# Reading an antibody interface with a Halomonas cupin

The starting design is an antibody Fv, a pair of heavy and light variable domains, with no reliably predicted way of sitting on its target, a cupin domain-containing protein from Halomonas. Every structure and outcome here is computed, and none comes from an assay.

Target: MKNKILGKINRLDELPVYSPPGHSGTTNRRLVLAEEAEDFEMVHGSIAPGGEAEEHCHPDSYQAIYVLSGLAQVRLNGTDDYCCQAGDTINIPKGVKHFVKSVGETNLEMIIVYSPPISRQGA

Starting design: VH: DVQLVESGGGLVQPGGSRKLSCAASGFDFDDYMMHWVRQAPEKGLEWVAYIGWSDATKYYADTVKGRFTISRDNPKNTLFLQMTSLRSEDTAMYYCARQRTIGGGLLWFIDVWGAGTTVTVSS VL: DIQLTQSPASLAVSLGQRVTISCRASESLLFLGLNYLQWYQQKPGQPPKLLIYAASNLASGVPARFSGSGSGTDFSLNIHPVEEDDIAMYFCQQSYGKPRTFGGGTKLEIK

The two are predicted to dock like this:
Amino acid sequence: MKNKILGKINRLDELPVYSPPGHSGTTNRRLVLAEEAEDFEMVHGSIAPGGEAEEHCHPDSYQAIYVLSGLAQVRLNGTDDYCCQAGDTINIPKGVKHFVKSVGETNLEMIIVYSPPISRQGA
Amino acid sequence: DVQLVESGGGLVQPGGSRKLSCAASGFDFDDYMMHWVRQAPEKGLEWVAYIGWSDATKYYADTVKGRFTISRDNPKNTLFLQMTSLRSEDTAMYYCARQRTIGGGLLWFIDVWGAGTTVTVSS
Amino acid sequence: DIQLTQSPASLAVSLGQRVTISCRASESLLFLGLNYLQWYQQKPGQPPKLLIYAASNLASGVPARFSGSGSGTDFSLNIHPVEEDDIAMYFCQQSYGKPRTFGGGTKLEIK
Repeated sequence: MKNKILGKINRLDELPVYSPPGHSGTTNRRLVLAEEAEDFEMVHGSIAPGGEAEEHCHPDSYQAIYVLSGLAQVRLNGTDDYCCQAGDTINIPKGVKHFVKSVGETNLEMIIVYSPPISRQGA
Repeated sequence: DVQLVESGGGLVQPGGSRKLSCAASGFDFDDYMMHWVRQAPEKGLEWVAYIGWSDATKYYADTVKGRFTISRDNPKNTLFLQMTSLRSEDTAMYYCARQRTIGGGLLWFIDVWGAGTTVTVSS
Repeated sequence: DIQLTQSPASLAVSLGQRVTISCRASESLLFLGLNYLQWYQQKPGQPPKLLIYAASNLASGVPARFSGSGSGTDFSLNIHPVEEDDIAMYFCQQSYGKPRTFGGGTKLEIK
């Protein structure tokens, strides 16, 4: 049999929900698993109004965030503050301190990519 | 060699104000998130607040929100807790605490505590 | 808020015995194979001291007679053999959620 690796469709509402540590008001779903893609992982993130992620960094992974809807207060480089909205991309190189807070009246909805995946770096 | 030394405690009347200081030494202070934790006489530990690597990121327990302000002066290796509108239930030993982060940024915990400074709120 | 329930609240044991202190979390503390649960020792008149981080990792300088176990919502601190120097309060603490929370504490005494 040729082409043992098959494409598939994930339906967002069928994916498992989790809330990461250090977050408040956050609901995440994994869209692309580290085991599947190997070189990256992709997450759908939703943060309720007033919810936030603790300021942190990823020493060994690049993180990109695409805003689907809502408003984000974003801090980069330890000091630089931005307001981000639908269509904006937040590019976070390895080791860059960052902070994200949902500041609109509706949930902040995002697509988050890590390359390489962070899921193997904590163990 | 790592040390945290709190000061500024004492007797204060209800409704009064007090500013606690924590002098840090033996480590690179601005690389660490910092906490205040308190312990009422013969009681358990209650987390009060944390501050990120700079003054931009702060989080407070609901019991002190709006009355207490955490801050830091990184050039002087000093953490602060400004307390206002003090109540009898704020009577406690106040500990300065350092948060260590490991595992590529994925795991964090308080690793070093100061000796504490006592605040007594009494008429 | 994530609540931590410790048991027992106090106990007295003879020197050399085994002590097990339980900590139960109201929500799972497990993420990417890491448990966000710490154990602290507080001797009389002293500040807390880190014993165990991430449920089972012994902090530097802590005697090997201390150990931690458990995952998700159920965790234990084990002391074997108990020595006189172990008279203290013991607290579990979670760093998963906001706010951070502590268990109510367990007082260990020697008979």

Numbering runs sequentially along each chain, without an antibody scheme, and binder residues are marked heavy or light. Each mutant is built from and compared with the parent, the best design so far.

## Around the binding loops

Carrying light F31->W, the binder is predicted to attach less firmly than the parent. The mutation enlarges an aromatic ring in CDR-L1, but neither version has a dependable pose, so contacts cannot explain the loss.

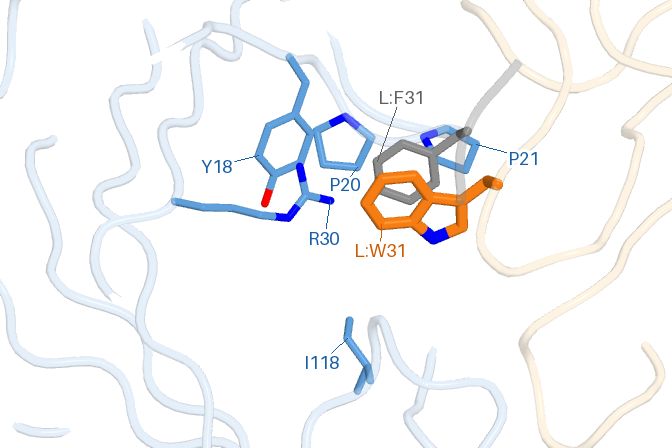
Light F31->W is shown near target Y18, P20 and P21, with the old side chain gray, the new one orange and target residues blue. Throughout, dashed lines are the polar contacts of just the one model drawn; only those that persist from model to model count as bonds in the text.

The variant with heavy G52->E, heavy G105->A and light Y36->L should bind less tightly than the parent. Glycines in CDR-H2 and CDR-H3 acquire side chains while CDR-L1 loses a ring. The pose stays uncertain, and these effects cannot be separated.

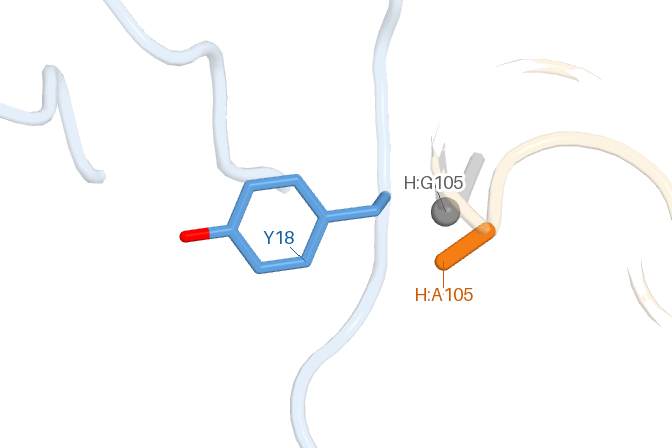
Heavy G105->A is shown near target Y18, with the old binder laid onto the new pose.

Heavy S54->G with light Y96->R: predicted binding deteriorates. CDR-H2 loses a hydroxyl and CDR-L3 trades an aromatic ring for a positive charge, with no settled interface to show which matters.

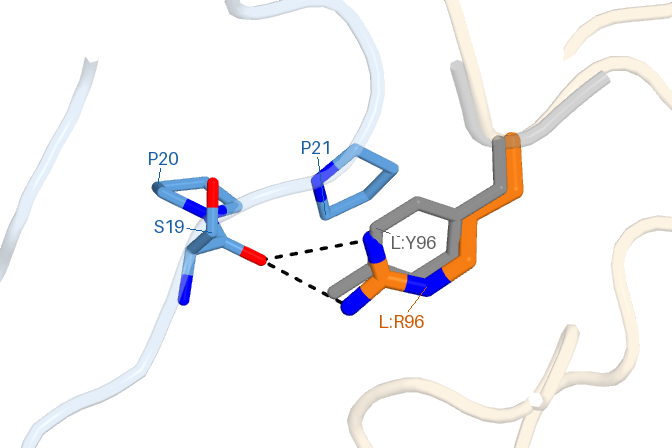
Light Y96->R is shown with target S19, P20 and P21.

The binder is changed by heavy D30->V and heavy G105->D, and what follows is about the same predicted binding. CDR-H1 loses a carboxylate and CDR-H3 gains one. The pose remains unresolved, and neither mutation is kept.

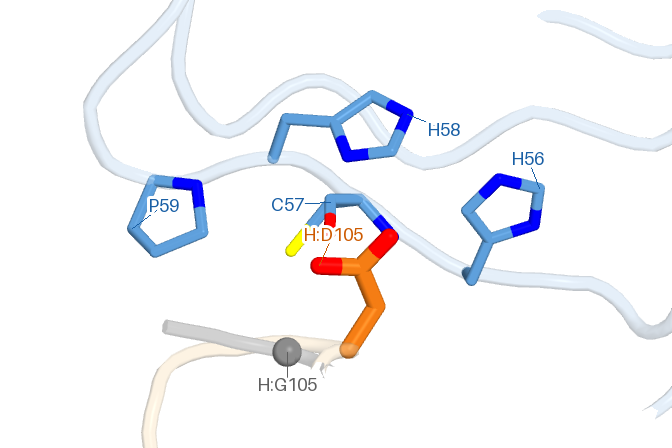
Heavy G105->D is shown beside target H56, C57, H58 and P59.

Carrying heavy T57->L, the binder is expected to hold less firmly. A small polar residue in CDR-H2 becomes larger and hydrophobic, but no trustworthy contacts reveal why that costs anything.

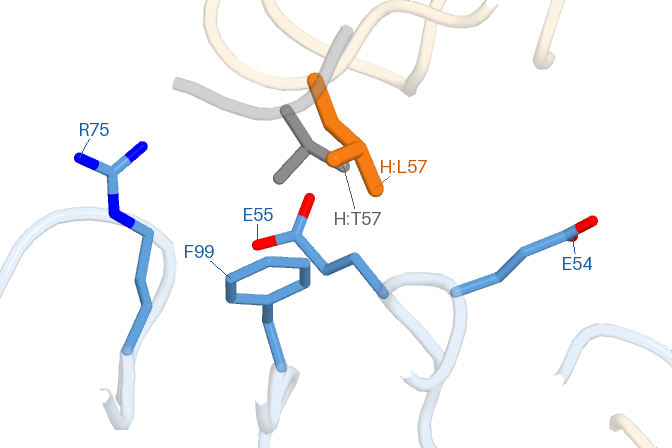
Heavy T57->L is shown with target E54, E55, R75 and F99.

The heavy G52->E variant, now with no other mutation, should bind less tightly. Glutamate may crowd CDR-H2 or bring an unwelcome charge, though without a clear pose this is conjecture. The starting design remains the parent.

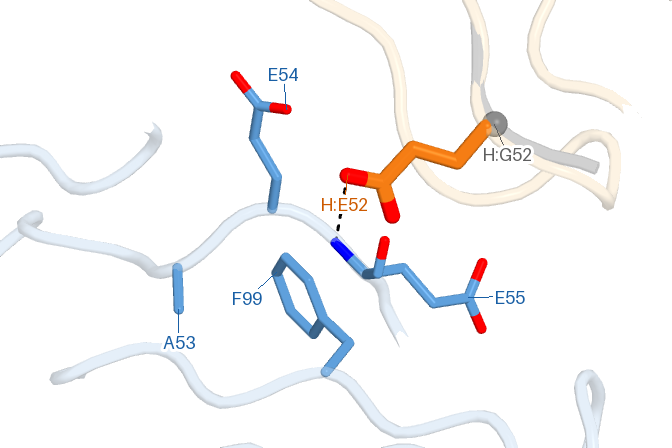
Heavy G52->E is shown near target A53, E54, E55 and F99.

## The middle of CDR-H3

Heavy S54->D with heavy G104->F: modelled binding weakens. This adds an acid to CDR-H2 and a bulky ring to the glycine run of CDR-H3. The binder still cannot be placed reliably, so the cause is open.

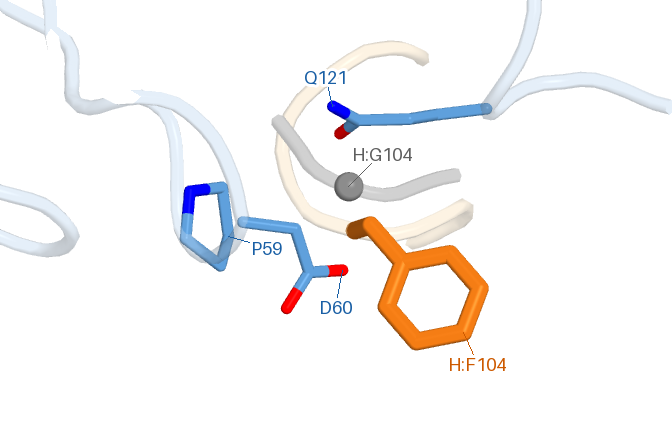
Heavy G104->F is shown with target P59, D60 and Q121.

The binder is changed by heavy G103->A, and predicted binding improves. A pose now emerges, although the alanine makes no consistent contact with the target. Alanine allows fewer backbone conformations than glycine, so it may help by shaping the loop. This mutant becomes the parent.

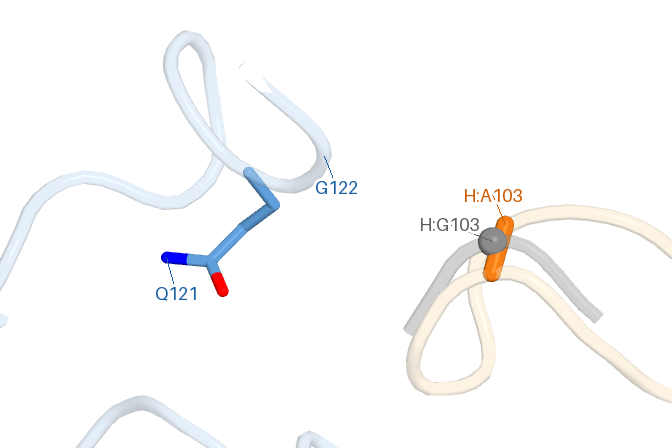
Heavy G103->A is shown near target Q121 and G122.

Carrying heavy G104->N, the binder is predicted to attach far more firmly. The glycine only grazes target C57, H58 and P59. Asparagine packs against target H58, D60 and Q121, makes a backbone hydrogen bond to H58, and hydrogen-bonds to S61 and the backbone of D60.

Its short amide can both donate and accept hydrogen bonds, which appears to suit this polar loop. Elsewhere, heavy T57 loses contact with target F99, and light K98 with target G22. The mutation is carried forward.

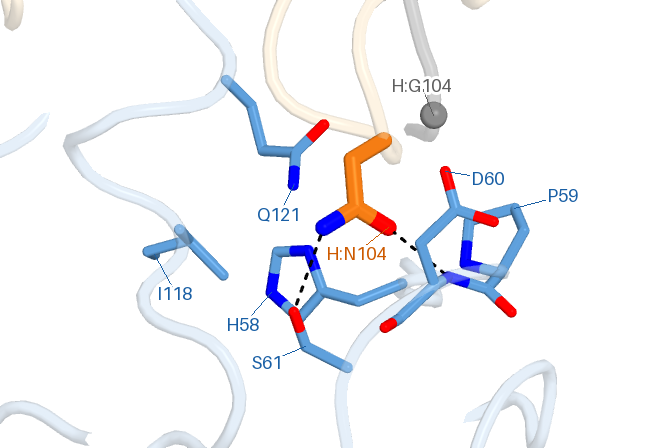
Heavy G104->N is shown among target H58, D60, S61 and Q121.

## Where CDR-H3 and the light loops meet the target

The variant with heavy G105->S and light Y96->F should bind far less tightly. In the parent, heavy G105 brushes target C57, H58 and P59. Light Y96 lies against target P20 and P21, hydrogen-bonds to the backbone of S19, and pairs its own backbone with that of G22.

The mutant loses its defined pose and is dropped. Removing the tyrosine hydroxyl could break the bond to target S19, or serine could crowd CDR-H3, and the pair does not distinguish these possibilities.

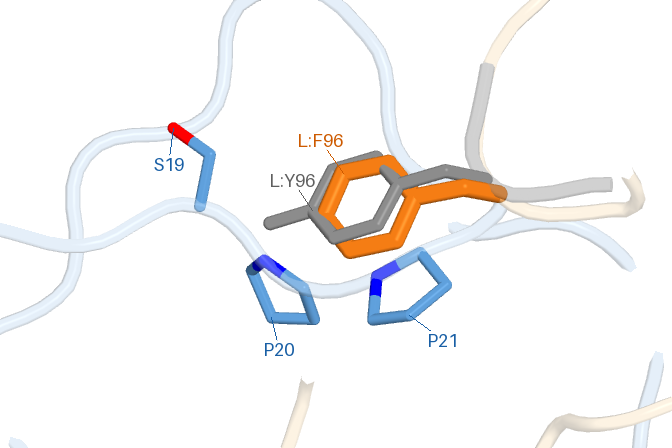
Light Y96->F is shown with target S19, P20 and P21.

Heavy L106->P with light L32->I: computed binding deteriorates sharply. Heavy L106 rests on target I118 and Q121, whereas the proline meets target P21 instead. Light I32 keeps the leucine's contact with target S119 and adds I118.

Heavy N104 loses its hydrogen bonds to target H58 and D60, and heavy T57 stops packing against target E55, although light K98 gains a salt bridge to target E54. Proline restricts the backbone and may pull the nearby asparagine out of position. The parent stays.

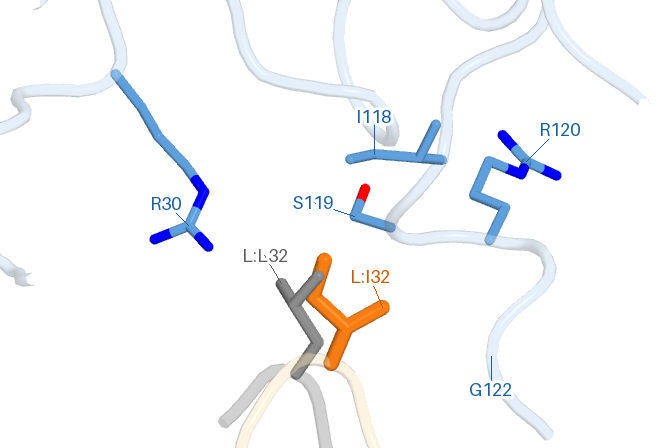
Light L32->I is shown near target I118, S119 and G122.

The binder is changed by light L32->I and light L34->F, and predicted binding is enhanced. Light I32 still touches target S119 and now forms a hydrogen bond with G122, backbone to backbone. Light F34 covers target Q121 as well as the G122 that leucine reaches, and heavy L106 gains contact with target H58.

CDR-L1 seems to fit the target's C-terminal tail more closely, and both mutations are kept, with the credit shared. Since light I32 is compatible with a gain, heavy P106 becomes the likelier cause of the previous loss.

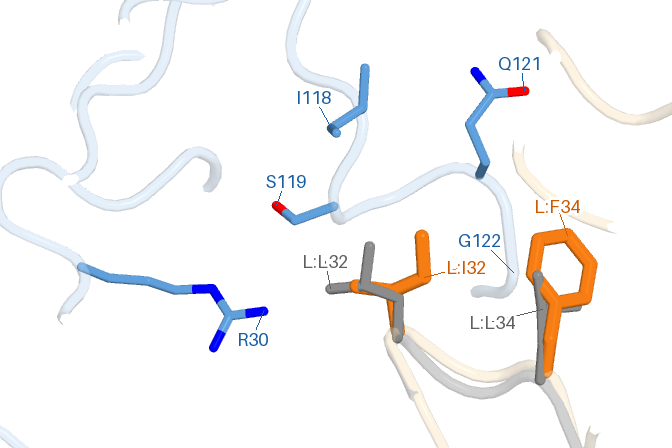
Light L32->I and L34->F are shown with target I118, S119, Q121 and G122.

## The target's glutamate patch

Carrying heavy T57->I, light G97->K and light K98->V, the binder is expected to attach far more firmly. Heavy T57 hydrogen-bonds to target E55 and R75 and packs against E55 and F99. Isoleucine gives up those bonds but extends the packing to R75. In CDR-L3, light G97 has no lasting contact, and its replacement only skims target H23. Light V98 loses the lysine's salt bridge to target E52 and most of its contact with E54.

Meanwhile, heavy Y59 gains a hydrogen bond to target E52, and heavy W108 settles against target G22. Removing the lysine may free that glutamate for the tyrosine, while isoleucine may suit the carbon portions of the charged side chains it meets. Yet leucine at heavy 57 fares worse in the starting design, so hydrophobicity alone is an inadequate explanation. All three mutations pass into the new parent, their separate contributions unknown.

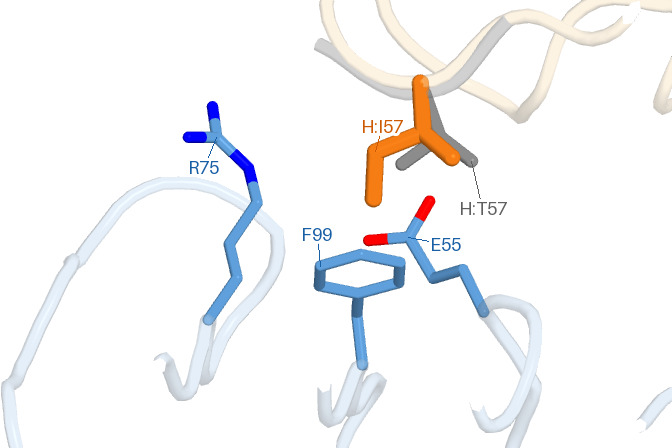
Heavy T57->I is shown with target E55, R75 and F99.

## The contact faces of CDR-H3 and CDR-L1

The variant with heavy N104->F and light Y36->F should bind far less tightly. Heavy F104 retains only packing against target D60, losing the asparagine's hydrogen bonds. Light F36 touches target P21 just as tyrosine does, which points suspicion at the heavy mutation.

Contacts also disappear between heavy L106 and target H58, and between heavy W108 and target G22, as does the backbone bond from light I32 to target G122. Neither mutation is kept.

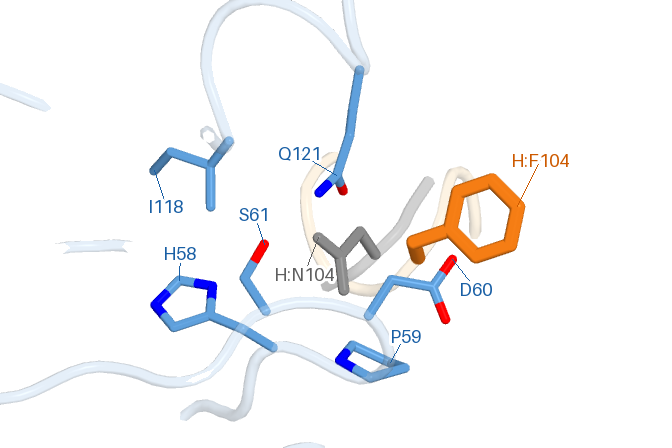
Heavy N104->F is shown among target H58, D60, S61 and Q121.

Heavy N104->G: predicted binding falls steeply. Glycine again only grazes target C57, H58 and P59, and the same contacts of heavy L106, heavy W108 and light I32 vanish. This lone reversion isolates the asparagine's importance and suggests that its hydrogen bonds help seat the other residues too. The parent keeps it.

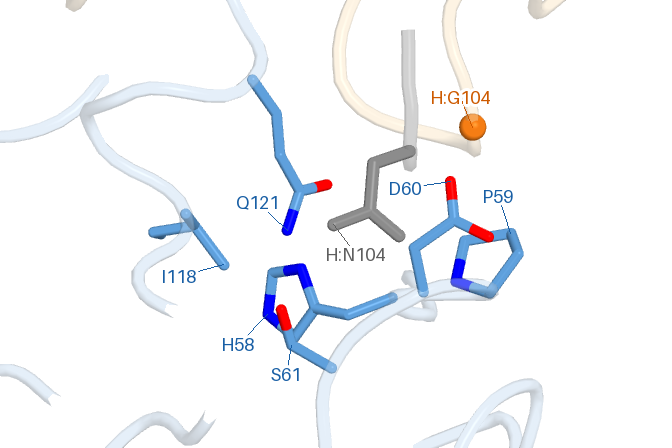
Heavy N104->G is shown with target H58, P59, D60 and S61.

The binder is changed by light F31->P, and a large impairment in modelled binding follows. Phenylalanine spans target Y18, P20 and P21, while proline reaches only P21. Aromatic faces pack well against proline and tyrosine rings, so the lost coverage probably matters.

The wider interface also shifts. Heavy N104 stops packing against target Q121, and heavy L106 leaves target H58 and Q121. New contacts from heavy W53 to target C57, heavy N104 to the target I118 backbone, and light I32 to target Y18 do not compensate. The mutant is set aside.

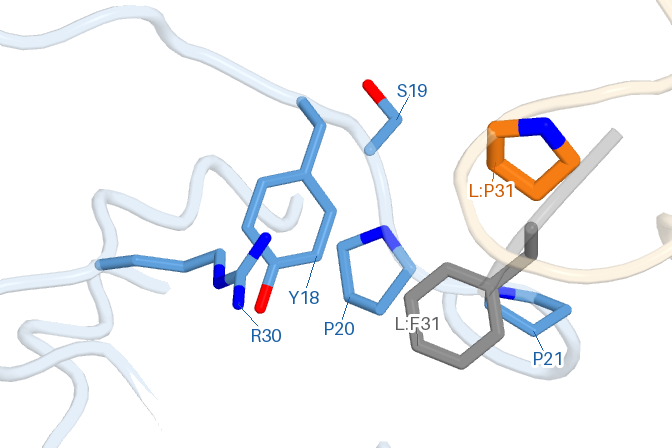
Light F31->P is shown beside target Y18, P20 and P21.

Carrying heavy A103->G and heavy G105->R, the binder is predicted to hold far less firmly. Heavy 103 exchanges a faint touch on target Q121 for one on P59. Where heavy G105 brushes target C57, H58 and P59, arginine hydrogen-bonds to the backbones of target I118 and R120 and packs against R120.

However, heavy L106 loses target I118 and Q121, and light I32 loses its backbone bond to target G122. The long arginine, the more flexible glycine or both may rearrange the loop at its neighbours' expense. The parent is unchanged.

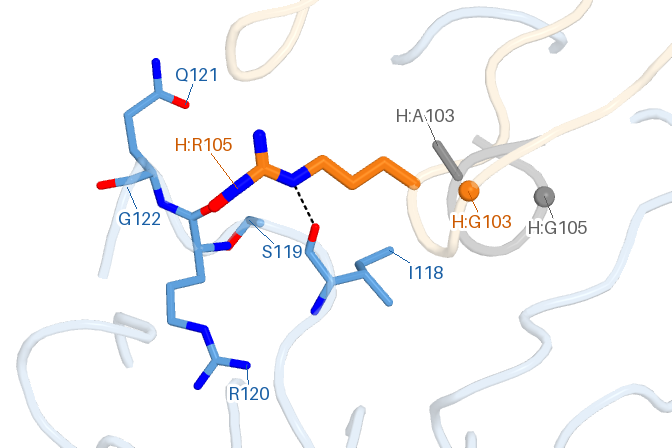
Heavy G105->R and A103->G are shown near target I118, R120 and Q121, with the old binder laid onto the new pose.

## The whole interface

The best design combines heavy T57->I, G103->A and G104->N with light L32->I, L34->F, G97->K and K98->V. It has a confidently modelled interface and is predicted to bind far better than the start.

Final design: VH: DVQLVESGGGLVQPGGSRKLSCAASGFDFDDYMMHWVRQAPEKGLEWVAYIGWSDAIKYYADTVKGRFTISRDNPKNTLFLQMTSLRSEDTAMYYCARQRTIANGLLWFIDVWGAGTTVTVSS VL: DIQLTQSPASLAVSLGQRVTISCRASESLLFIGFNYLQWYQQKPGQPPKLLIYAASNLASGVPARFSGSGSGTDFSLNIHPVEEDDIAMYFCQQSYKVPRTFGGGTKLEIK

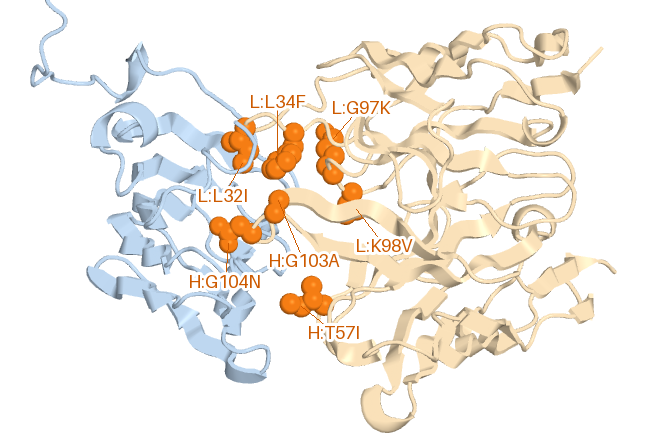
The final complex is shown with the target pale blue, the binder pale orange and the side chains that differ from the start as orange spheres.

The predictions most clearly favor asparagine at heavy 104, a compact hydrogen-bonding partner for target H58, D60 and S61. Around it they favor alanine at heavy 103, glycine at heavy 105, and leucine at heavy 106 to pack against target H58, I118 and Q121.

Aromatic side chains cover the target loop from Y18 to G22, through light F31, Y36 and Y96 and heavy W108. Hydrophobic light I32 and F34 follow the target's tail. At the glutamate patch, heavy Y50 and Y59 hydrogen-bond to target E54 and E52 respectively, while heavy M33, W53 and I57 pack around target E55.

The predictions argue against glycine at heavy 104 and proline at light 31 and, in the unsettled starting design, against tryptophan at light 31, glutamate at heavy 52 and leucine at heavy 57. Phenylalanine at heavy 104, arginine or serine at heavy 105, proline at heavy 106 and replacement of light Y96 also look unfavorable, though each appears only alongside another mutation.